The target was the spore protein YkvP/CgeB glycosyl transferase-like domain-containing protein from Geodermatophilaceae.

Target sequence: MNVLLSTTLFPGSLYYRMSEPARAVNDVGLGVEVTVQRGVKTTMARSSADPDAPAAVQTVDAQGADVVVLQLPKTREMLDALRLLQGRGVAVVVEMDDLLSAVPPGHRGHDVLVRKGVARVAAACAREADFVTVSTPALLEEYAPHGRGMVVPNAIPRRIAELTPAHDRAPEVVTVGWAGSVSTHPYDLEEMQSGLQQALDRTGGVSRFAILGEAGDARRRLRLAEDPIELPWVHDVDGYLATLGQRFDIGLAPLRIDRFNTAKSWLKVLEYAARGIYAVRAPSAEYERLGLGHRAKRPRDWSAAIVKGVEDPDRRRDVAAADRELVLASHLTEHTAELWVTAWRQARENRSRADRIGA

Starting minibinder sequence: MNVDDVLKEVFSEPPKSTDFKKEFEDDGEVFKKKLLKLYGFSESDINSEKGKALIERKKERFEDAFNLHIFFYWNR

A model of the two together, with the target as the first chain:
């Protein structure tokens, strides 16, 4: 069976949902051959009467694939490509990784996704697909109401989980870290209120706070006495994951508890665990489902958990090591290979049945 | 090539919220030329009335796509 993955360019979702799953499936040889490609090849027709009119999708090339997977289809052109592929008997899988309809007003992209209706176009693509793959159970309600969908959870490549773990260090100064862009997550860091600063005050001789990525207005949002140490973002995902374990001893995963974050994958806690980083995390549905990291809800819970992690290096090491062993046992990308193949085979069966019935 | 491919070729990695505004200043020629090419115009149209009019009409579509590009880049 030949499977073509039509990807986006966004490094994280490309890595976790497309390129690493493709590698894992190709390595095990389950009678499936996976090709990864940026987008799907199309020809376009333009109006000669209005050169500014959007081009219409005229043809789509499946390149001999039995199954085409469309990552994050959110345009009319992608819906048309989906329909053209199905019209040729090619099974189409839609891959979705975020609850786009629930993006809060303060997030970048809310107006485009919610108010301008891009989220509705994505849902329409998923509704018409032969099968849907998603990263979390909460996404199935939105994208697979027809019952033709499956959760394939995010996982870590073995090579990353086998890198020298952070818990092998005995640092004199413990680095407490958060990774990402603060301005694109306007509510999540604020869940800690002054809890991080209170912990830094109590451990100030032996702790520091770093942001790997873009600190933005983190000092204000976290009520910090000083600007955080800002470490340069790493675009390459393997390099990013290596850097996490090299730079962080304690990793923070705050999330505001809302509809959008209920659907957000367990990924940040899983990344910390894979790199042997002691995780302190929100009680989100996905972090609870993963069951790794130290739960913190109230600002005082964040403070107490961070202080404990700094002041008790034996516990920090032992908890991080136990969590990493669970990643190695159960949360590797290779452990998901059969789930991906099951989803793609189901799409092909669904297309064949639909072609026999509805022709 | 689509809108997202143009954005990736022109804007920094990681993309910054101010990058889009900078590319619509007078010296944003690389972005504007790629936009023109996407719609079947020549790069020499950057200073023509029809080319300038196209760039202005497509501004909102590209700004919307840029805001989504930042969103999806960082949201994981």
């Amino acid at each position: 069976m030949n499977v073509l993955l039509s990807t986006t360019l966004f490094p994280g979702s490309l890595y976790y949902r497309m390129s690493e799953p493709a590698r894992a499936v190709n390595d095990v040889g389950l009678g499936v051959e996976v090709t990864v490609q940026r987008g799907v090849k199309t020809t376009m027709a333009r109006s000669s009467a209005d050169p500014d009119a959007p081009a219409a999708v005229q043809t789509v090339d499946a390149q001999g694939a039995d199954v085409v997977v469309l990552q994050l289809p959110k345009t009319r052109e992608m819906l048309d490509a989906l329909r053209l592929l199905q019209g040729r008997g090619v099974a189409v899988v839609v891959e979705m990784d975020d609850l786009l309809s629930a993006v809060p007003p303060g997030h970048r992209g809310h107006d485009v996704l919610v108010r301008k209706g891009v989220a509705r176009v994505a849902a329409a693509c998923a509704r018409e697909a032969d099968f849907v793959t998603v990263s979390t159970p909460a996404l199935l309600e939105e994208y697979a109401p027809h019952g033709r969908g499956m959760v394939v959870p995010n996982a870590i490549p073995r090579r990353i989980a086998e890198l020298t773990p952070a818990h092998d260090r005995a640092p004199e100064v413990v680095t407490v870290g958060w990774a990402g862009s603060v301005s694109t997550h306007p509510y999540d860091l604020e869940e800690m209120q002054s809890g991080l600063q209170q912990a830094l005050d109590r451990t100030g001789g032996v702790s520091r706070f770093a942001i790997l990525g873009e600190a933005g207005d983190a000092r204000r949002r976290l009520r910090l006495a000083e600007d955080p140490i800002e470490l340069p973002w790493v675009h390459d995902v393997d390099g990013y994951l290596a850097t996490l374990g090299q730079r962080f001893d304690i990793g923070l995963a705050p999330l505001r508890i809302d509809r959008f974050n209920t659907a957000k994958s367990w990924l940040k806690v899983l990344e910390y665990a894979a790199r042997g980083i002691y995780a302190v995390r929100a009680p989100s549905a996905e972090y609870e489902r993963l069951g790794l990291g130290h739960r913190a809800k109230r600002p005082r819970d964040w403070s107490a958990a961070i202080v404990k992690g700094v002041e008790d290096p034996d516990r920090r090491r032992d908890v991080a090591a136990a969590d990493r062993e669970l990643v190695l046992a159960s949360h590797l990308t290779e452990h998901t290979a059969e789930l991906w193949v099951t989803a793609w085979r189901q799409a092909r069966e669904n297309r064949s049945r639909a072609d026999r019935i509805g022709a | 090539m689509n809108v997202d491919d143009v954005l990736k070729e022109v804007f920094s990695e990681p993309p910054k919220s101010t990058d889009f505004k900078k590319e619509f200043e007078d010296d944003g020629e690389v972005f504007k030329k790629k936009l023109l090419k996407l719609y079947g115009f020549s790069e020499s149209d950057i200073n023509s009335e029809k080319g300038k009019a196209l760039i202005e009409r497509k501004k909102e579509r590209f700004e919307d796509a840029f805001n989504l590009h930042i969103f999806f880049y960082w949201n994981r």

All structures and binding outcomes described here were computed, and none was measured in an experiment.

## Trial 1: F24Y and W74F

The binder's Phe24, in helix 2, had no steady contact with the target. Its Trp74, at the end of helix 4, lay against the target's Gly180, Ser181, Thr184, Glu214 and Trp233. Together, F24Y and W74F gave a predicted gain in affinity over the starting design, and the pair became the current lead.

Tyr24 made no steady contact either, while the smaller Phe74 kept Ser181, Thr184 and Trp233. The pose shifted, and the binder's N-terminus found new partners: Asn2 rested on the target's Pro51 and hydrogen-bonded to the backbone of Ala53, and Val3 formed a backbone hydrogen bond with Pro51. Some contacts disappeared, including a salt bridge from the binder's Asp5 to the target's Arg38. A smaller ring may have let the binder settle differently, but neither mutation was tested alone.

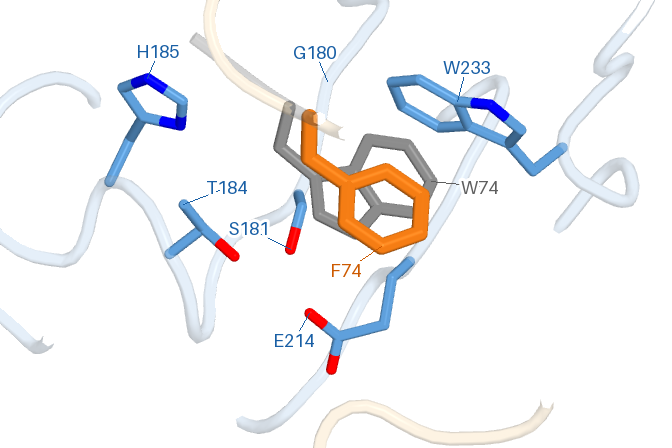
W74F near the target's Ser181, Thr184 and Trp233, with the old side chain in gray, the new one in orange and target residues in blue. In every panel, a dashed line is a polar contact in that particular model; a bond that most other predictions lack is treated as absent in the text.

## Trial 2: F71Y

The binder's Phe71, in helix 4, sat among the target's Val103, Leu113 and Phe260. Relative to the current lead, F71Y made the predicted interaction much weaker.

Tyr71 hydrogen-bonded to the target's Asp98 and touched Val103, Arg108 and Leu113, but lost Phe260. The N-terminal contacts with Pro51 and Ala53 also went. Burying a hydroxyl in greasy surroundings costs it its bonds to water, and the new hydrogen bond probably did not repay that.

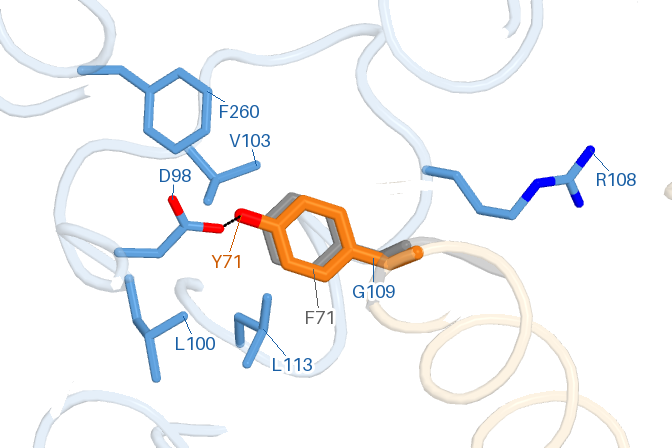
F71Y among the target's Asp98, Val103, Arg108, Leu113 and Phe260.

## Trial 3: D5I

In the current lead, Asp5 of the binder's first helix formed a salt bridge with the target's Arg46. The D5I variant was predicted to bind far less strongly.

Ile5 found no steady partner, and Asn2 and Val3 lost their hold on the target's Pro51 and Ala53. Isoleucine cannot pair with arginine's charge, so the mutation may have removed an anchor for this end of the binder.

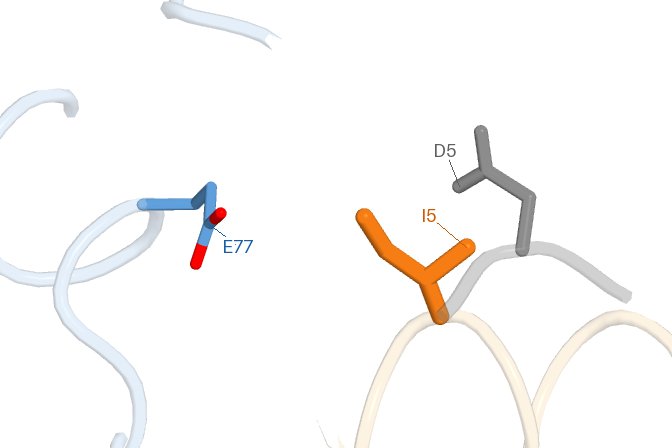
D5I near the target's Glu77, with the old binder laid onto the new pose.

## Trial 4: M1Y

The binder's first residue, Met1, only grazed the target's Arg46. With M1Y, the binder's modelled grip on the target loosened.

Tyr1 lay against a different patch of the target, Lys116 and Val118, and the contacts with Pro51 and Ala53 were lost. The ring may have drawn the N-terminus away from a more useful position.

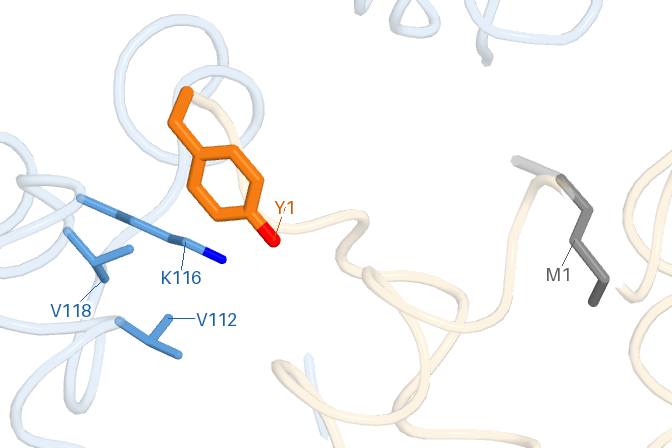
M1Y near the target's Val112, Lys116 and Val118, with the old binder laid onto the new pose.

## Trial 5: F72A

The binder's Phe72, in helix 4, nestled against the target's Phe10, Leu72, Lys74, Leu100 and Leu113. In the modelled complex, the F72A variant bound far less favorably than the current lead.

Ala72 reached only Phe10, and no contacts were lost elsewhere. The likely cause was therefore local: a methyl group could not fill the largely hydrophobic pocket that the ring had occupied.

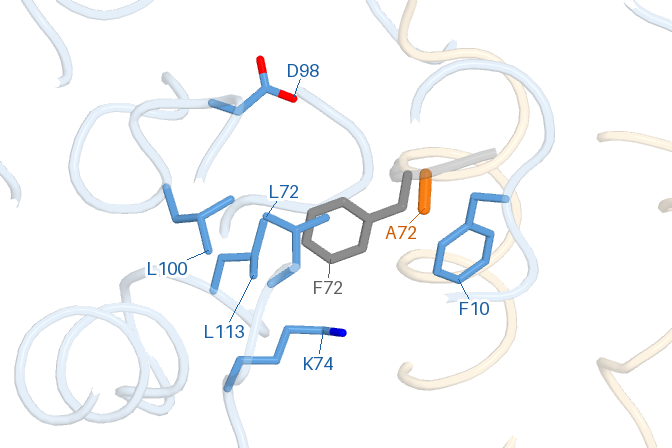
F72A beside the target's Phe10, Leu72, Lys74, Leu100 and Leu113.

## Trial 6: E60M

Earlier in helix 4, the binder's Glu60 formed a salt bridge with the target's Lys116. In the E60M variant, the predicted association was much weaker than in the current lead.

Met60 made no steady contact, and the N-terminal contacts vanished again. Methionine matches glutamate roughly in length but has no charge, which suggests that the charge mattered here.

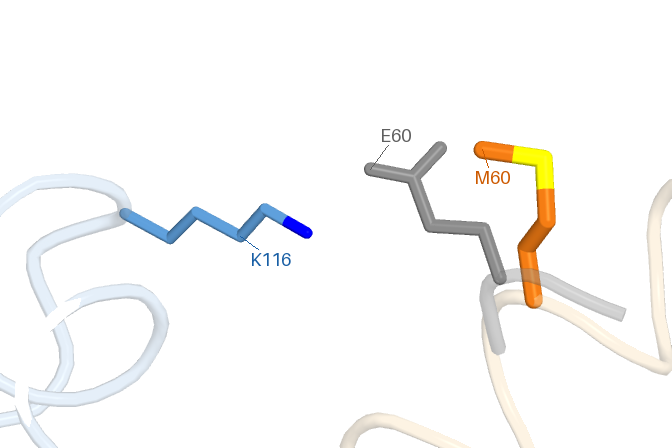
E60M beside the target's Lys116.

## Trial 7: D5Y

This trial put tyrosine in place of the binder's Asp5, the partner of the target's Arg46. D5Y brought a large predicted loss in affinity.

Tyr5 had no steady contact, and the pose shifted. The binder's Asp4 and Arg57 gained salt bridges to the target's Lys74 and Asp52, respectively, while the N-terminal hold on Pro51 and Ala53 was lost. A polar hydroxyl was apparently no substitute for a negative charge.

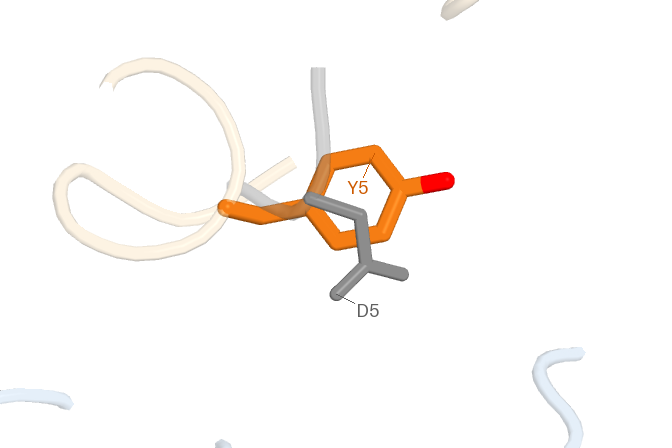
D5Y with the old binder laid onto the new pose and no target residue close enough to be drawn.

## Trial 8: D5W

Tryptophan was next to replace the binder's Asp5 and its salt bridge to the target's Arg46. Compared with the current lead, D5W greatly weakened the computed interaction.

Trp5 found no steady partner. The pose moved, the binder's Asp4 paired with the target's Lys74, and the contacts with Pro51 and Ala53 disappeared. Three different uncharged side chains had now fared alike, pointing to the missing aspartate as the common cause, although all three were also bulkier.

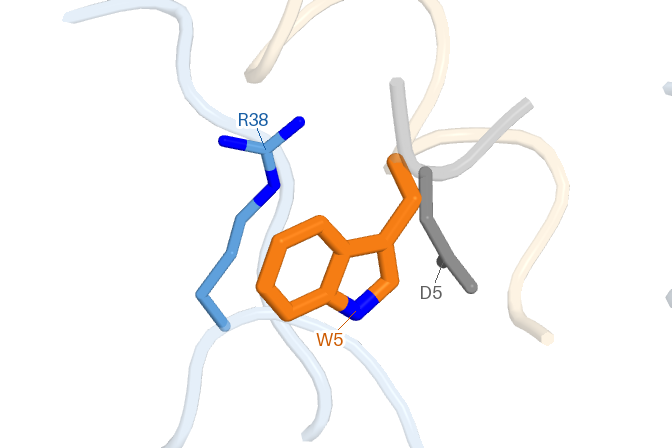
D5W near the target's Arg38, with the old binder laid onto the new pose.

## Trial 9: P14M and Y39F

The binder's Pro14, in a loop, rested on the target's His235. Its Tyr39, in helix 2, lay on the target's Pro51 and hydrogen-bonded to Asp52. The variant carrying P14M and Y39F was expected to bind much less strongly.

Neither new residue kept a steady contact, and the N-terminal contacts were lost too. Removing proline could have loosened the loop, and removing the hydroxyl ruled out a hydrogen bond, but this trial could not separate the two effects.

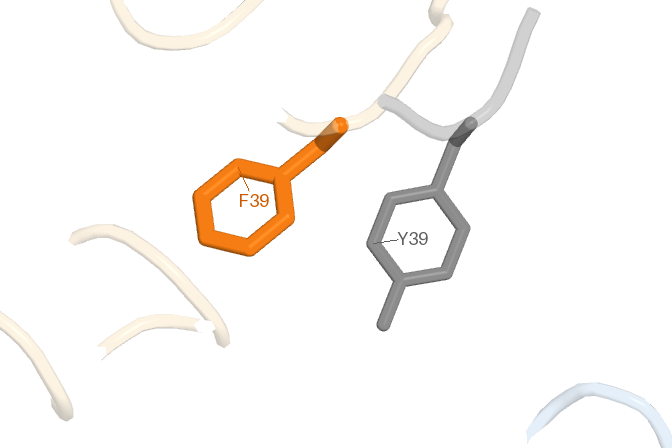
Y39F with the old binder laid onto the new pose and no target residue close enough to be drawn.

## Trial 10: G28Y

The binder's Gly28, in helix 2, had no steady contact with the target. G28Y tightened the predicted grip, and this variant became the current lead, retaining F24Y and W74F.

Tyr28 made no steady contact either. Elsewhere, the backbones of the binder's Lys16 and Phe74 gained hydrogen bonds to the target's His235 and Thr184, respectively, and the binder's Phe71 reached Gly109. Its Val3 stopped packing against Pro51. Direct contacts at position 28 did not explain the gain, but glycine favors helices poorly, so replacing it may have steadied the fold.

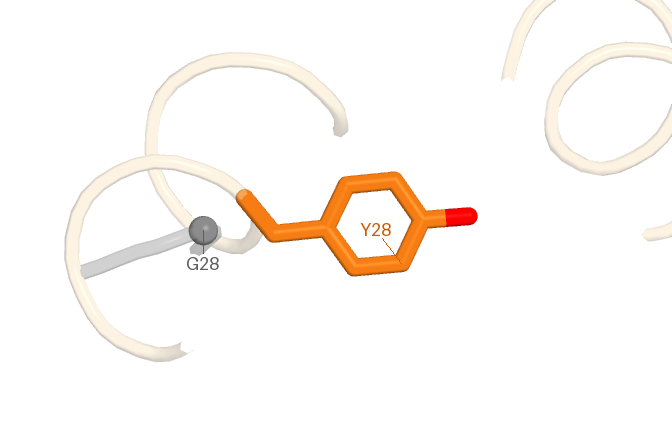
G28Y, with no target residue close enough to be drawn.

## Trial 11: F74Y

The binder's Phe74 leaned on the target's Trp233 and made a backbone hydrogen bond to Thr184. In the model, the F74Y variant bound about as favorably as the current lead, which stayed in place.

Tyr74 kept both contacts and also touched the target's His235. This site seemed to have room for a hydroxyl, unlike the one around binder position 71, but offered no clear reward for it.

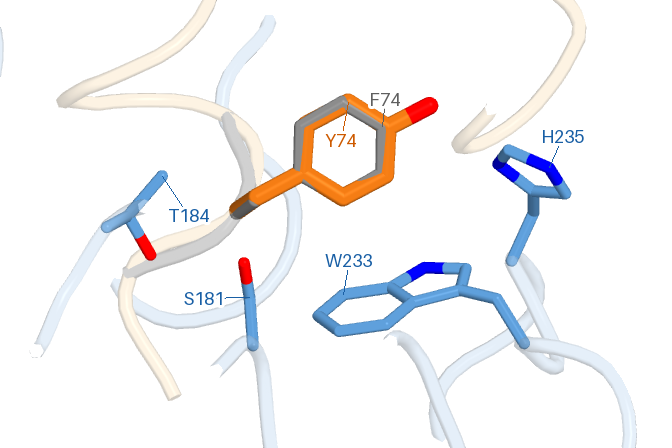
F74Y near the target's Ser181, Thr184, Trp233 and His235.

## Trial 12: N67F

The binder's Asn67, in helix 4, lay against the target's Arg108 and hydrogen-bonded to it. In the N67F variant, the predicted association was about as strong as in the current lead, and the mutation was not kept.

Phe67 gave up the hydrogen bond and spread across the target's His107, Arg108 and Gly109. Nearby contacts were reshuffled: the binder's Arg61 gained a salt bridge to the target's Asp52, while Glu60 came close to the like-charged Asp111 and Phe71 lost Val103. Gains and losses probably cancelled.

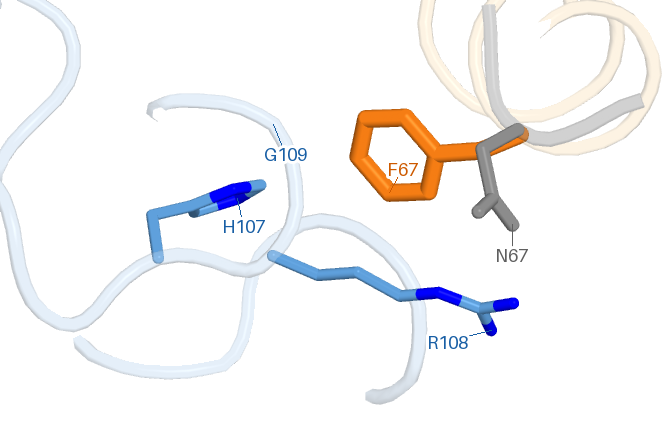
N67F beside the target's His107, Arg108 and Gly109.

## Trial 13: Y39F and K58Y

Both of these binder positions engaged the target's Asp52. Tyr39 hydrogen-bonded to it while resting on Pro51, and Lys58, in helix 4, formed a salt bridge with it. Y39F with K58Y produced essentially no change in predicted affinity, and the current lead was retained.

Phe39 stayed on Pro51, Tyr58 lay against Asp52 and hydrogen-bonded to it, and the binder's Arg61 supplied a new salt bridge. Asp52 thus still had partners, which may explain the tolerance.

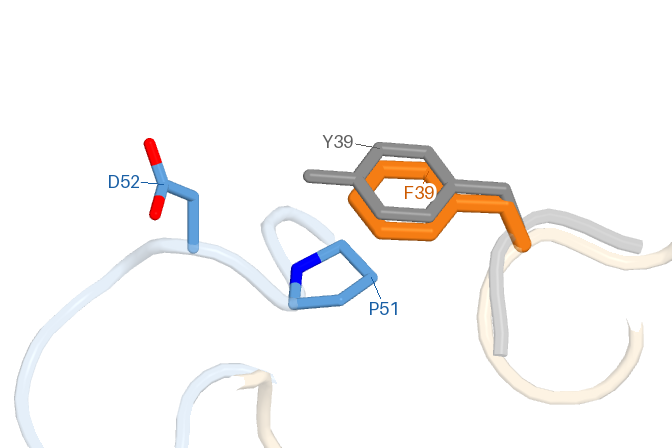
Y39F beside the target's Pro51 and Asp52.

## Trial 14: Y39F

Here Y39F was made alone, at the binder tyrosine that touched the target's Pro51 and hydrogen-bonded to Asp52. It left the computed interaction neither clearly stronger nor weaker, and was not carried forward.

Phe39 kept Pro51, and the binder's Arg61 again paired with Asp52. The hydroxyl appeared dispensable. That cast suspicion on P14M in trial 9, although that trial used an earlier lead and P14M was never tested alone.

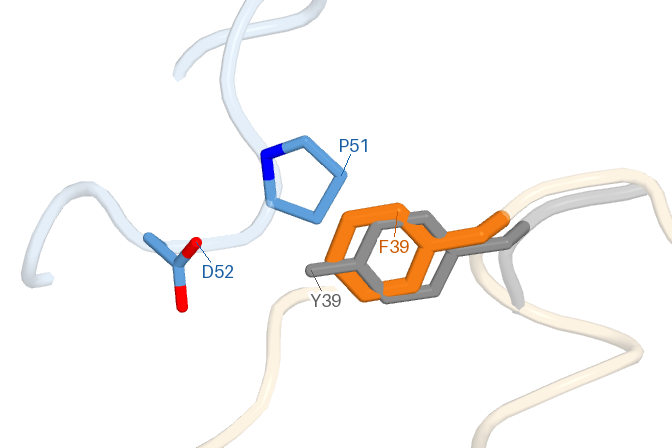
Y39F alone, next to the target's Pro51 and Asp52.

## What the predictions favor

The best design came from trial 10 and carried F24Y, G28Y and W74F. It was predicted to bind far better than the starting design, with a confidently modelled interface.

Final sequence: MNVDDVLKEVFSEPPKSTDFKKEYEDDYEVFKKKLLKLYGFSESDINSEKGKALIERKKERFEDAFNLHIFFYFNR

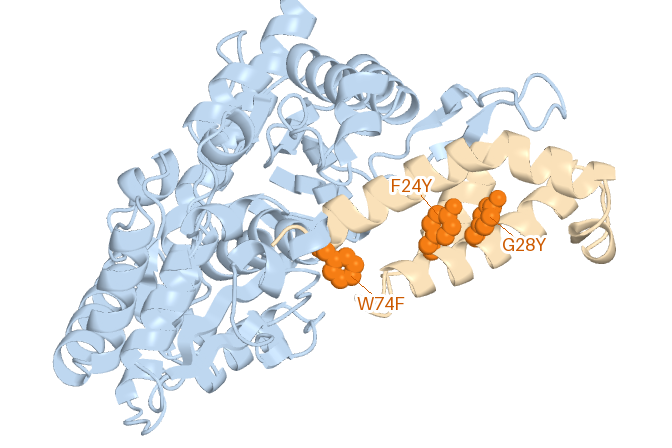
The final complex, with the target in pale blue, the binder in pale orange and side chains that differ from the start as orange spheres.

The predictions favor an aromatic cluster at the end of the binder's helix 4. Phe71 suits the target's Val103 and Leu113, and Phe72 fills the pocket around Phe10, Leu72 and Leu100. Binder position 74 takes phenylalanine or tyrosine against the target's Trp233. The binder's Tyr73, Asn75 and Arg76 add packing and hydrogen bonds, though they were never varied.

Around this core, the models favor acidic side chains at binder positions 5 and 60, facing the target's Arg46 and Lys116, and an N-terminus lying along the target's Pro51 and Ala53. Binder positions 39, 58 and 67 appear more forgiving. Away from the interface, tyrosine is preferred over glycine at 28, possibly because it supports the fold.

The changes to avoid, by these predictions, are a hydroxyl on the ring at binder position 71, a small side chain at 72, uncharged replacements at 5 or 60, tyrosine at 1 and, less certainly, methionine in place of Pro14.